The binder covered a surface of the DNA repair protein RadC, from an unclassified Wolbachia, made up of several strands, the loops around them and a helix near the start of the chain.

The target sequence, possibly a single domain of the protein: MLDYLKVSIGSLNKENFRVIYMNKRYRLIAEDLQNFGTVDQTPIYVREIIRRALLIGSTSIVISHNHPSGDIQPSSSDMFLTRQLAEACKSIGIELIDHIIITFSSYFSFKENRLLLE

The starting design, a 77-residue minibinder: SLLALRLRMAKRRLREAEEDGAISSEERRELERLIDEAVRSGDYERAAELIQEIQDRSTIAIYLARLRREEDRRGRR

Predicted structure:
């Protein structure tokens, strides 16, 4: 846990996209930090997430990113990525557990808001 | 001030993470020490960056701890 929190404090005013790879008991296998590009790169991000998950044997994934603005509502790009990733995961037996949007004061869970279409 | 408010919120979130079992008491104390040192140094831009990162990662840690507890409950059924 401390190693997770001791990472360099980098660009706090930028969106940081994290992919959290877990086993079926929800124990951490790996965490990847990515700089998110434009929505037209979504197929590449989904492909790389799936490739990584298969390589390390992950079966459960949480994705997370922050909104430095403080707006907890998902953008249309957030919605599109989440749908594409969920569909890809389902087709190969990987569970997308949730997508979490973080602000300083709160967080938004796609699952809690019924935006993970299962 | 905004920095003082965010400092208090980050420390509260660290205590929440400790109470939820996401971090140990030793980890909480060390992270609070890092925040306090940054503020004491007078480098308030760096202090604000550290406070924000700790707040964000503590929120993730709490979520993951909750997720694992929920899975453990299902496994007992």
């Amino acid at each position: 846990m401390l190693d997770y929190l001791k990472v360099s404090i980098g660009s706090l005013n930028k969106e940081n996209f994290r992919v959290i790879y877990m086993n079926k008991r929800y124990r951490l296998i790996a965490e990847d930090l990515q700089n998110f590009g434009t929505v037209d790169q979504t197929p590449i991000y989904v492909r790389e997430i799936i490739r990584r998950a298969l390589l390390i044997g992950s079966t459960s994934i949480v994705i997370s990113h922050n909104h430095p603005s403080g707006d907890i509502q998902p953008s249309s790009s957030d919605m599109f990525l989440t749908r594409q990733l969920a569909e890809a995961c389902k087709s190969i037996g990987i569970e997308l557990i949730d997508h979490i949007i973080i602000t300083f004061s709160s967080y938004f869970s796609f699952k809690e808001n019924r935006l993970l279409l299962e | 001030s905004l920095l003082a408010l965010r400092l208090r919120m980050a420390k509260r979130r660290l205590r929440e993470a400790e109470e939820d079992g996401a971090i140990s008491s030793e980890e909480r104390r060390e992270l609070e020490r890092l925040i306090d040192e940054a503020v004491r140094s007078g480098d308030y831009e760096r202090a604000a960056e550290l406070i924000q990162e700790i707040q964000d990662r503590s929120t993730i840690a709490i979520y993951l701890a909750r997720l694992r507890r929920e899975e453990d409950r299902r496994g007992r059924r």

The binder had three helices, and the third made most of the contacts. In each round, a script applied changes to the incumbent, the best design so far. All structures and effects came from computation, and none was measured in the laboratory. Residues below belong to the binder unless marked as the target's.

Round 1 paired L64F with R66K and was predicted to impair binding. L64 had rested on target I20, while R66 had formed a hydrogen bond to target Y107 and a salt bridge with target E112. The variant could not be placed reliably, so the fate of these contacts was unknown.

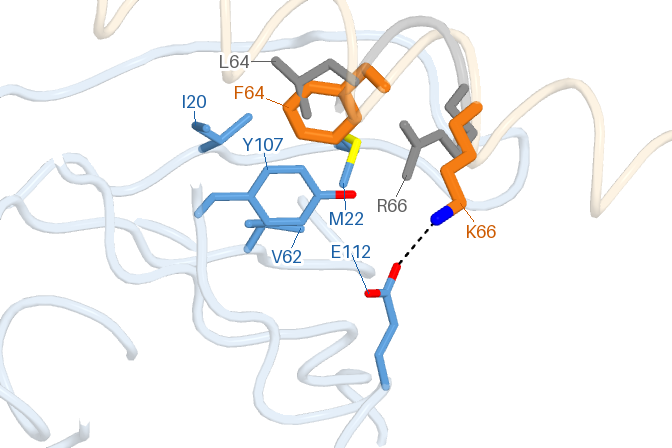
L64F and R66K near target I20, Y107 and E112, with old side chains in gray, new ones in orange and target residues in blue. These views use one predicted model apiece and draw its polar contacts as dashes; the text counts only contacts that most of the models share.

With E30W, Q52W and R74Y in round 2, predicted affinity fell sharply. Of the three original residues, only Q52 had made substantial contact, lying against target L12 and F104. Tryptophan may have been too bulky there, but no dependable model of the complex emerged to support that reading.

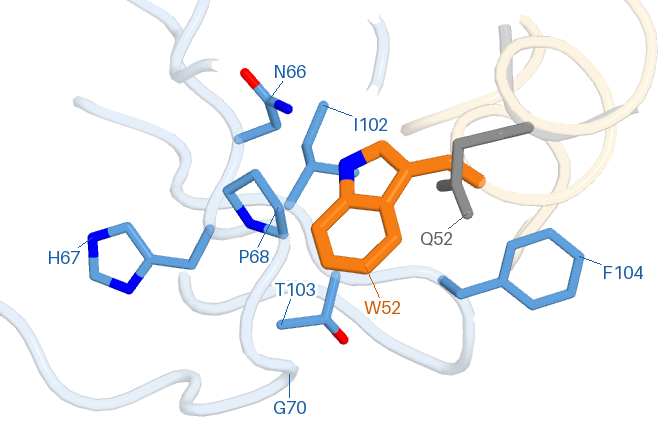
Q52W, laid onto the earlier design's pose, near target N66, I102 and F104.

Round 3 introduced Q55V and Y63L, which were predicted to be harmful. Valine still touched target F104 but could not form glutamine's hydrogen bond to its backbone. Leucine retained target I100 and Y107 while losing target V62 and the hydrogen bond to target D98. R66 also lost its bond to target Y107. Nonpolar contact alone apparently did not replace these polar links.

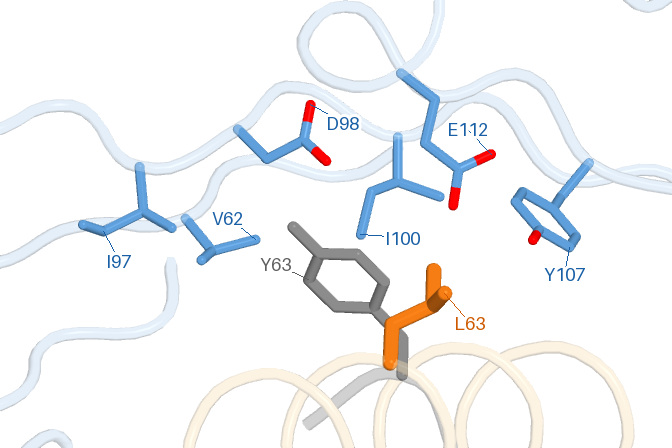
Y63L among target V62, D98, I100 and Y107.

E53Q and R68E, in round 4, were predicted to be deleterious. E53 had touched target L12 and formed a salt bridge with target R18, which uncharged glutamine only grazed. Glutamate at 68 removed a positive charge beside target R27, yet scarcely reached that residue and lost target Y26. The bond from R66 to target Y107 disappeared again.

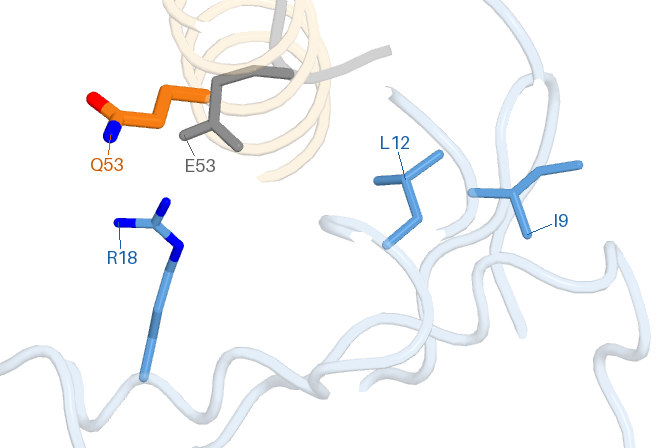
E53Q beside target I9, L12 and R18.

Round 5 combined E53V, S58W and Y63L, and predicted affinity fell a long way. The changes removed the groups that had bonded to target R18 and D98, and put a large ring where serine had made no lasting contact. With the variant's placement uncertain, their separate costs could not be judged.

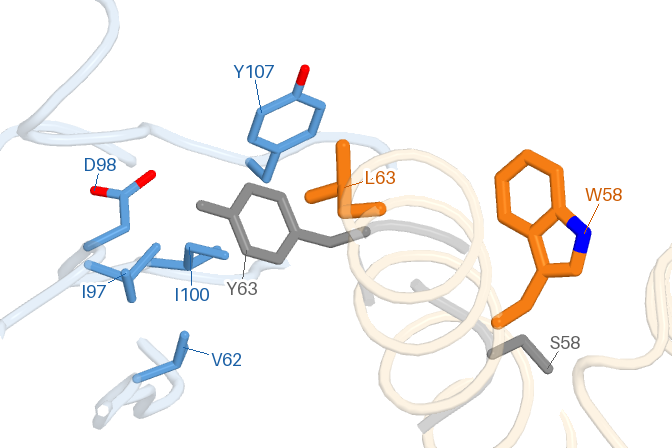
Y63L and S58W with target V62, D98, I100 and Y107.

In round 6, E27D and R66K were predicted to be neutral, and the starting design remained the incumbent. The shorter aspartate, in the second helix, lost both packing and a backbone hydrogen bond with target L2. Lysine kept the salt bridge to target E112 but not the bond to target Y107. Those lost contacts seemed dispensable, making L64F the likelier source of trouble in round 1.

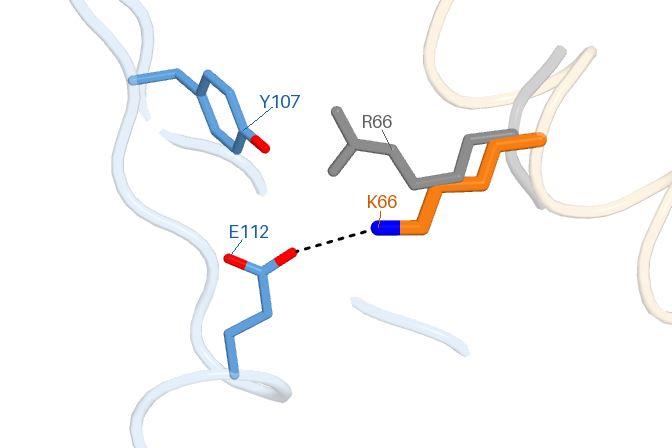
R66K beside target Y107 and E112.

R13L and E71I followed in round 7 and were predicted to impair binding. R13, in the first helix, had brushed target S105, and E71 had leaned on target Y26. Both changes exchanged a charge for an aliphatic group, but the complex was too uncertain to explain the loss.

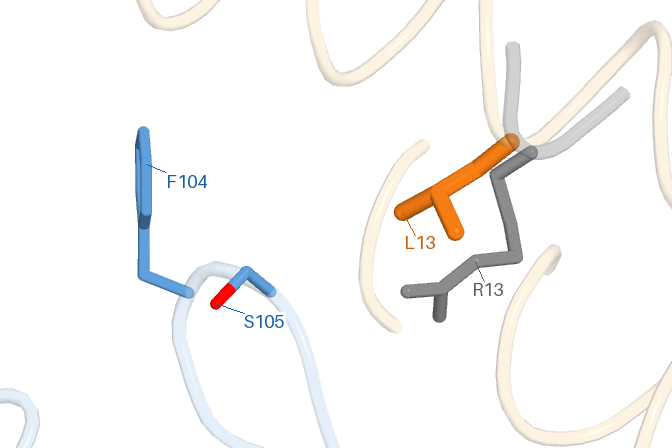
R13L near target F104 and S105.

Round 8 brought A22T, L31K and L67M, a set predicted to be very harmful. A22 had only skimmed target M1, whereas L31 had packed against target L2 and L5, and L67 against target Y26 and I97. Placing a charged lysine against two leucines was a plausible cause, although no reliable binding arrangement was found.

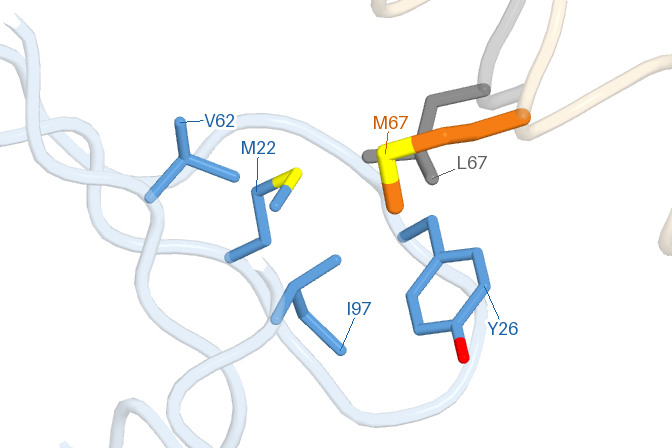
L67M among target M22, Y26, V62 and I97.

With D56I and S58A in round 9, predicted affinity rose. Aspartate at 56 had touched only target I102, but isoleucine also reached target R18 and N66. A nonpolar side chain probably suited this site because burying a carboxylate beside an isoleucine strips it of water at a cost. Position 58 made no lasting contact before or after, though alanine may have steadied the helix. Both changes entered the new incumbent.

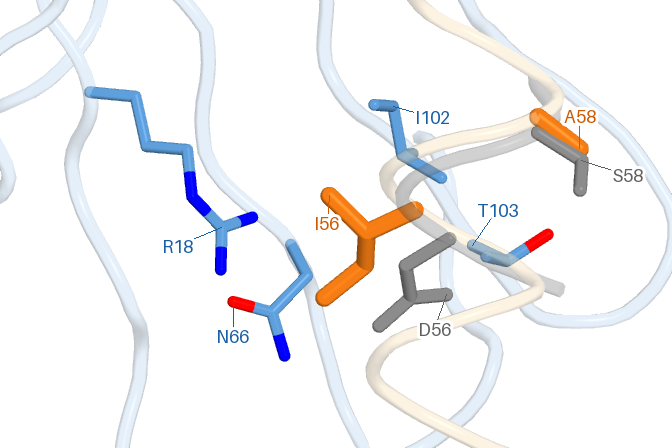
D56I and S58A with target R18, N66 and I102.

Round 10 tested R57E and I60K, which were predicted to impair binding severely. R57 had touched target Y4 and paired with target E31, despite lying near positive target R18. I60 had sat on target I20 and I102. The variant had no trustworthy placement, but an acid facing an acid and a charge on a hydrophobic patch were both likely liabilities.

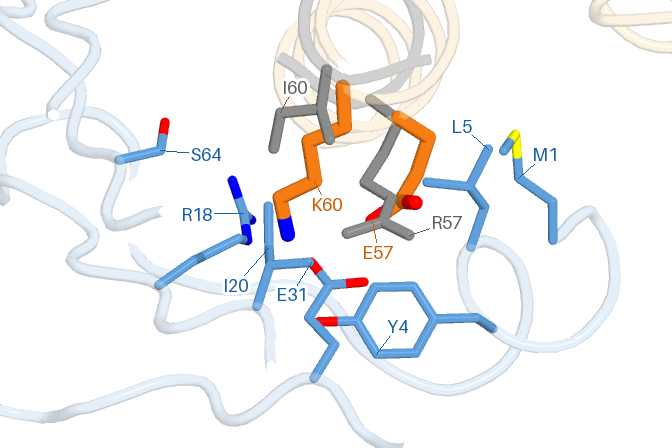
I60K and R57E, laid onto the earlier design's pose, near target R18, I20 and E31.

Q55F and I60W, in round 11, were predicted to be strongly deleterious. Tryptophan added target V62, S64 and I100 to its neighbors, with a hydrogen bond to the serine. However, phenylalanine lost the backbone bond to target F104, T59 lost target I102 and Y107, and Y63 no longer packed against target D98. Although I51 gained contact with target F104, the large rings may have displaced more useful interactions than they created.

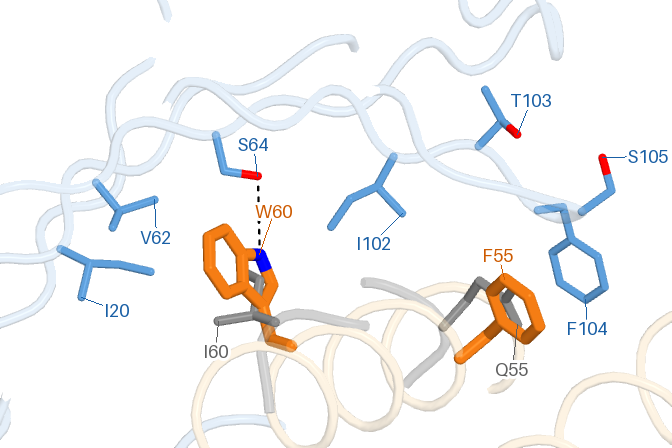
I60W and Q55F among target I20, S64, I102 and F104.

Round 12 made the changes E30M and Y63I, and predicted affinity fell. Position 30 had no steady partner in either form. Isoleucine at 63 kept only target I100, giving up target V62 and the hydrogen bond to target D98. As with leucine earlier, an aliphatic side chain seemed a poor substitute for tyrosine's reach and hydroxyl.

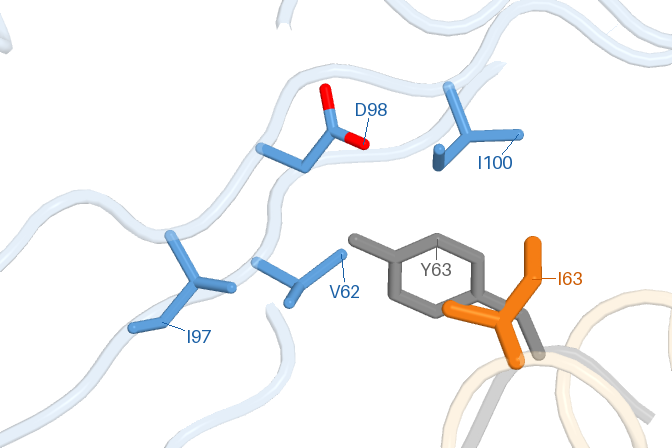
Y63I beside target V62, D98 and I100.

In round 13, M9Y, I60L and E71F were predicted to be beneficial. Tyrosine at 9 kept methionine's partners, target F104 and S105. Leucine at 60 stayed on target I102 and exchanged target I20 for target S64. Phenylalanine at 71 lay against target R25 as well as Y26, and elsewhere Y44 met target V7. Setting rings beside the target's aromatic loop residues may have helped, but no change was isolated. All three were carried forward.

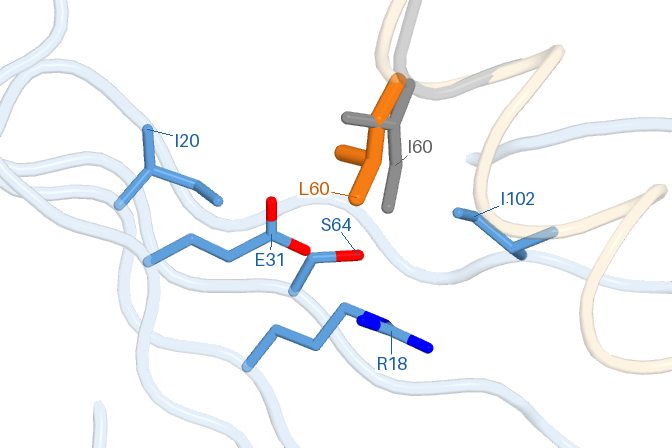
I60L among target I20, S64 and I102.

S1W and Y9V came in round 14, and predicted affinity fell steeply. Serine at the binder's tip had grazed target L5, and tryptophan found no stable partner. Valine at 9 retained target F104 but lost target S105, while R6 lost a hydrogen bond to the backbone of target P68. Valine was perhaps too short to span a loop that both methionine and tyrosine had covered.

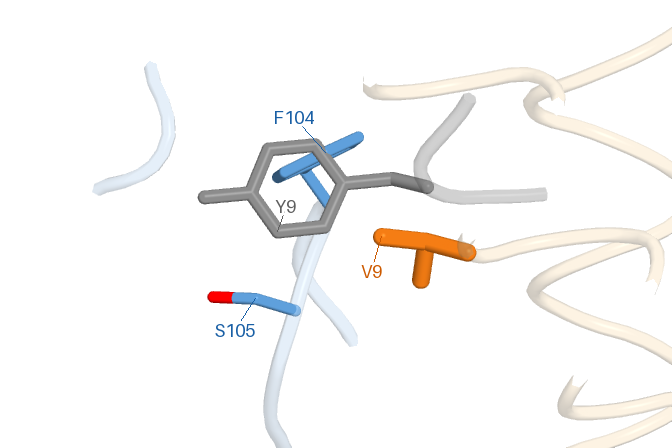
Y9V next to target F104 and S105.

Round 15 joined R13W with T59V and was predicted to improve binding. Where arginine had hardly reached target S105 and S106, tryptophan packed against both and formed a hydrogen bond to the backbone of target F104, something the leucine side chain of round 7 could not offer. Valine kept threonine's contacts with target I102 and Y107 while presenting a wholly nonpolar surface. Q55 moved its backbone bond from target F104 to target T103, and Y63 regained target Y107, although L3 and Y44 lost touch with the target's first helix. This variant became the incumbent.

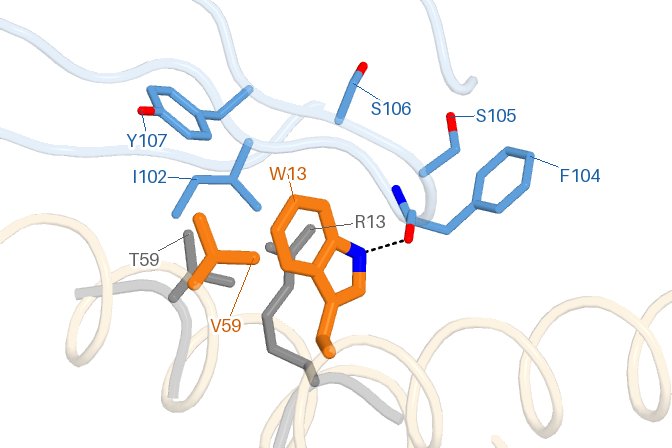
R13W and T59V with target I102, F104, S105, S106 and Y107.

E49D and R77Q, in round 16, were predicted to be harmless but brought no clear gain, and were not kept. Shortening the acid at 49 traded packing on target L12 for a glancing contact with target S11. Position 77, at the end of the chain, had no settled contact either way.

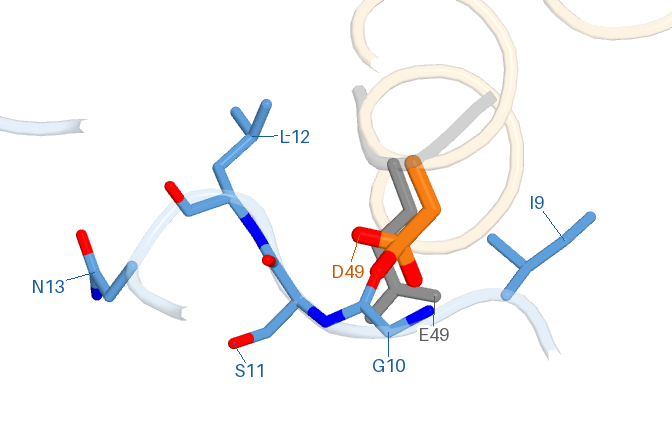
E49D near target S11 and L12.

Round 17 tried E45D with R77Q, and predicted affinity stayed about level. Glutamate at 45 had lacked a steady partner, and aspartate merely brushed target V7 and S11. Both positions appeared peripheral, and the incumbent stood.

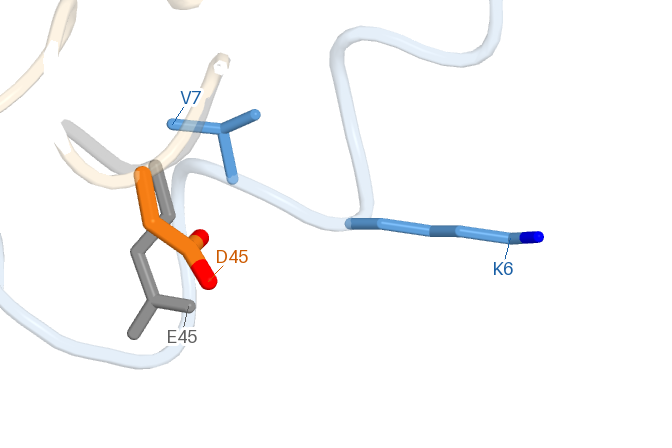
E45D, with the old binder laid onto the new pose, near target K6 and V7.

In round 18, R57Y and R74E were predicted to be harmful. Tyrosine kept target Y4 and added target L2 and L5, but forfeited the salt bridge with target E31. Glutamate at 74 removed a positive charge near target K111 without forming a contact, and R77 gained a hydrogen bond to target Y26. The lost salt bridge may have outweighed these gains, a reading consistent with round 10.

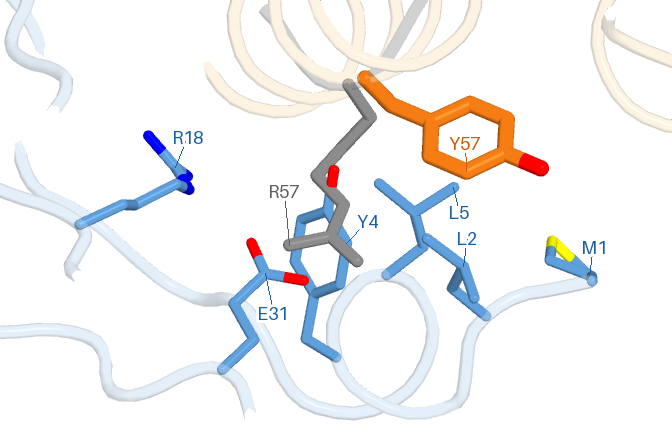
R57Y among target L2, Y4, L5 and E31.

The best design overall was the incumbent from round 15, carrying M9Y, R13W, D56I, S58A, T59V, I60L and E71F. Its interface was modelled with confidence, and it was predicted to bind far better than the starting design.

Its sequence: SLLALRLRYAKRWLREAEEDGAISSEERRELERLIDEAVRSGDYERAAELIQEIQIRAVLAIYLARLRREFDRRGRR

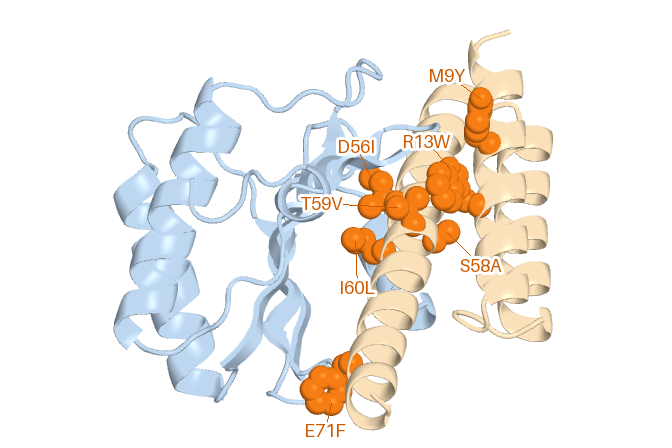
The whole final complex, with the target in pale blue, the binder in pale orange and side chains that differ from the start as orange spheres.

The predictions favored a third helix that laid moderately sized nonpolar side chains on the target's strands. I56, V59 and L60 gathered around target I102, and L64 and L67 continued the strip across target I20, M22 and I97. Aromatic residues were favored against the flanking loops, with Y9 and W13 along target F104 to S106, and F71 against target R25 and Y26. Because changes arrived in groups, the share of each remained an inference.

The favored designs also kept specific polar partners: an acid at 53 for target R18, a base at 57 for target E31, glutamine at 55 for the target backbone, and tyrosine at 63 for target D98. The predictions argued against trading these for nonpolar contact, shortening position 9, placing charge at 31 or 60, or putting large rings at 52, 60 or 64. They pointed to a compact aliphatic center, held by matched polar groups and bordered by aromatic side chains.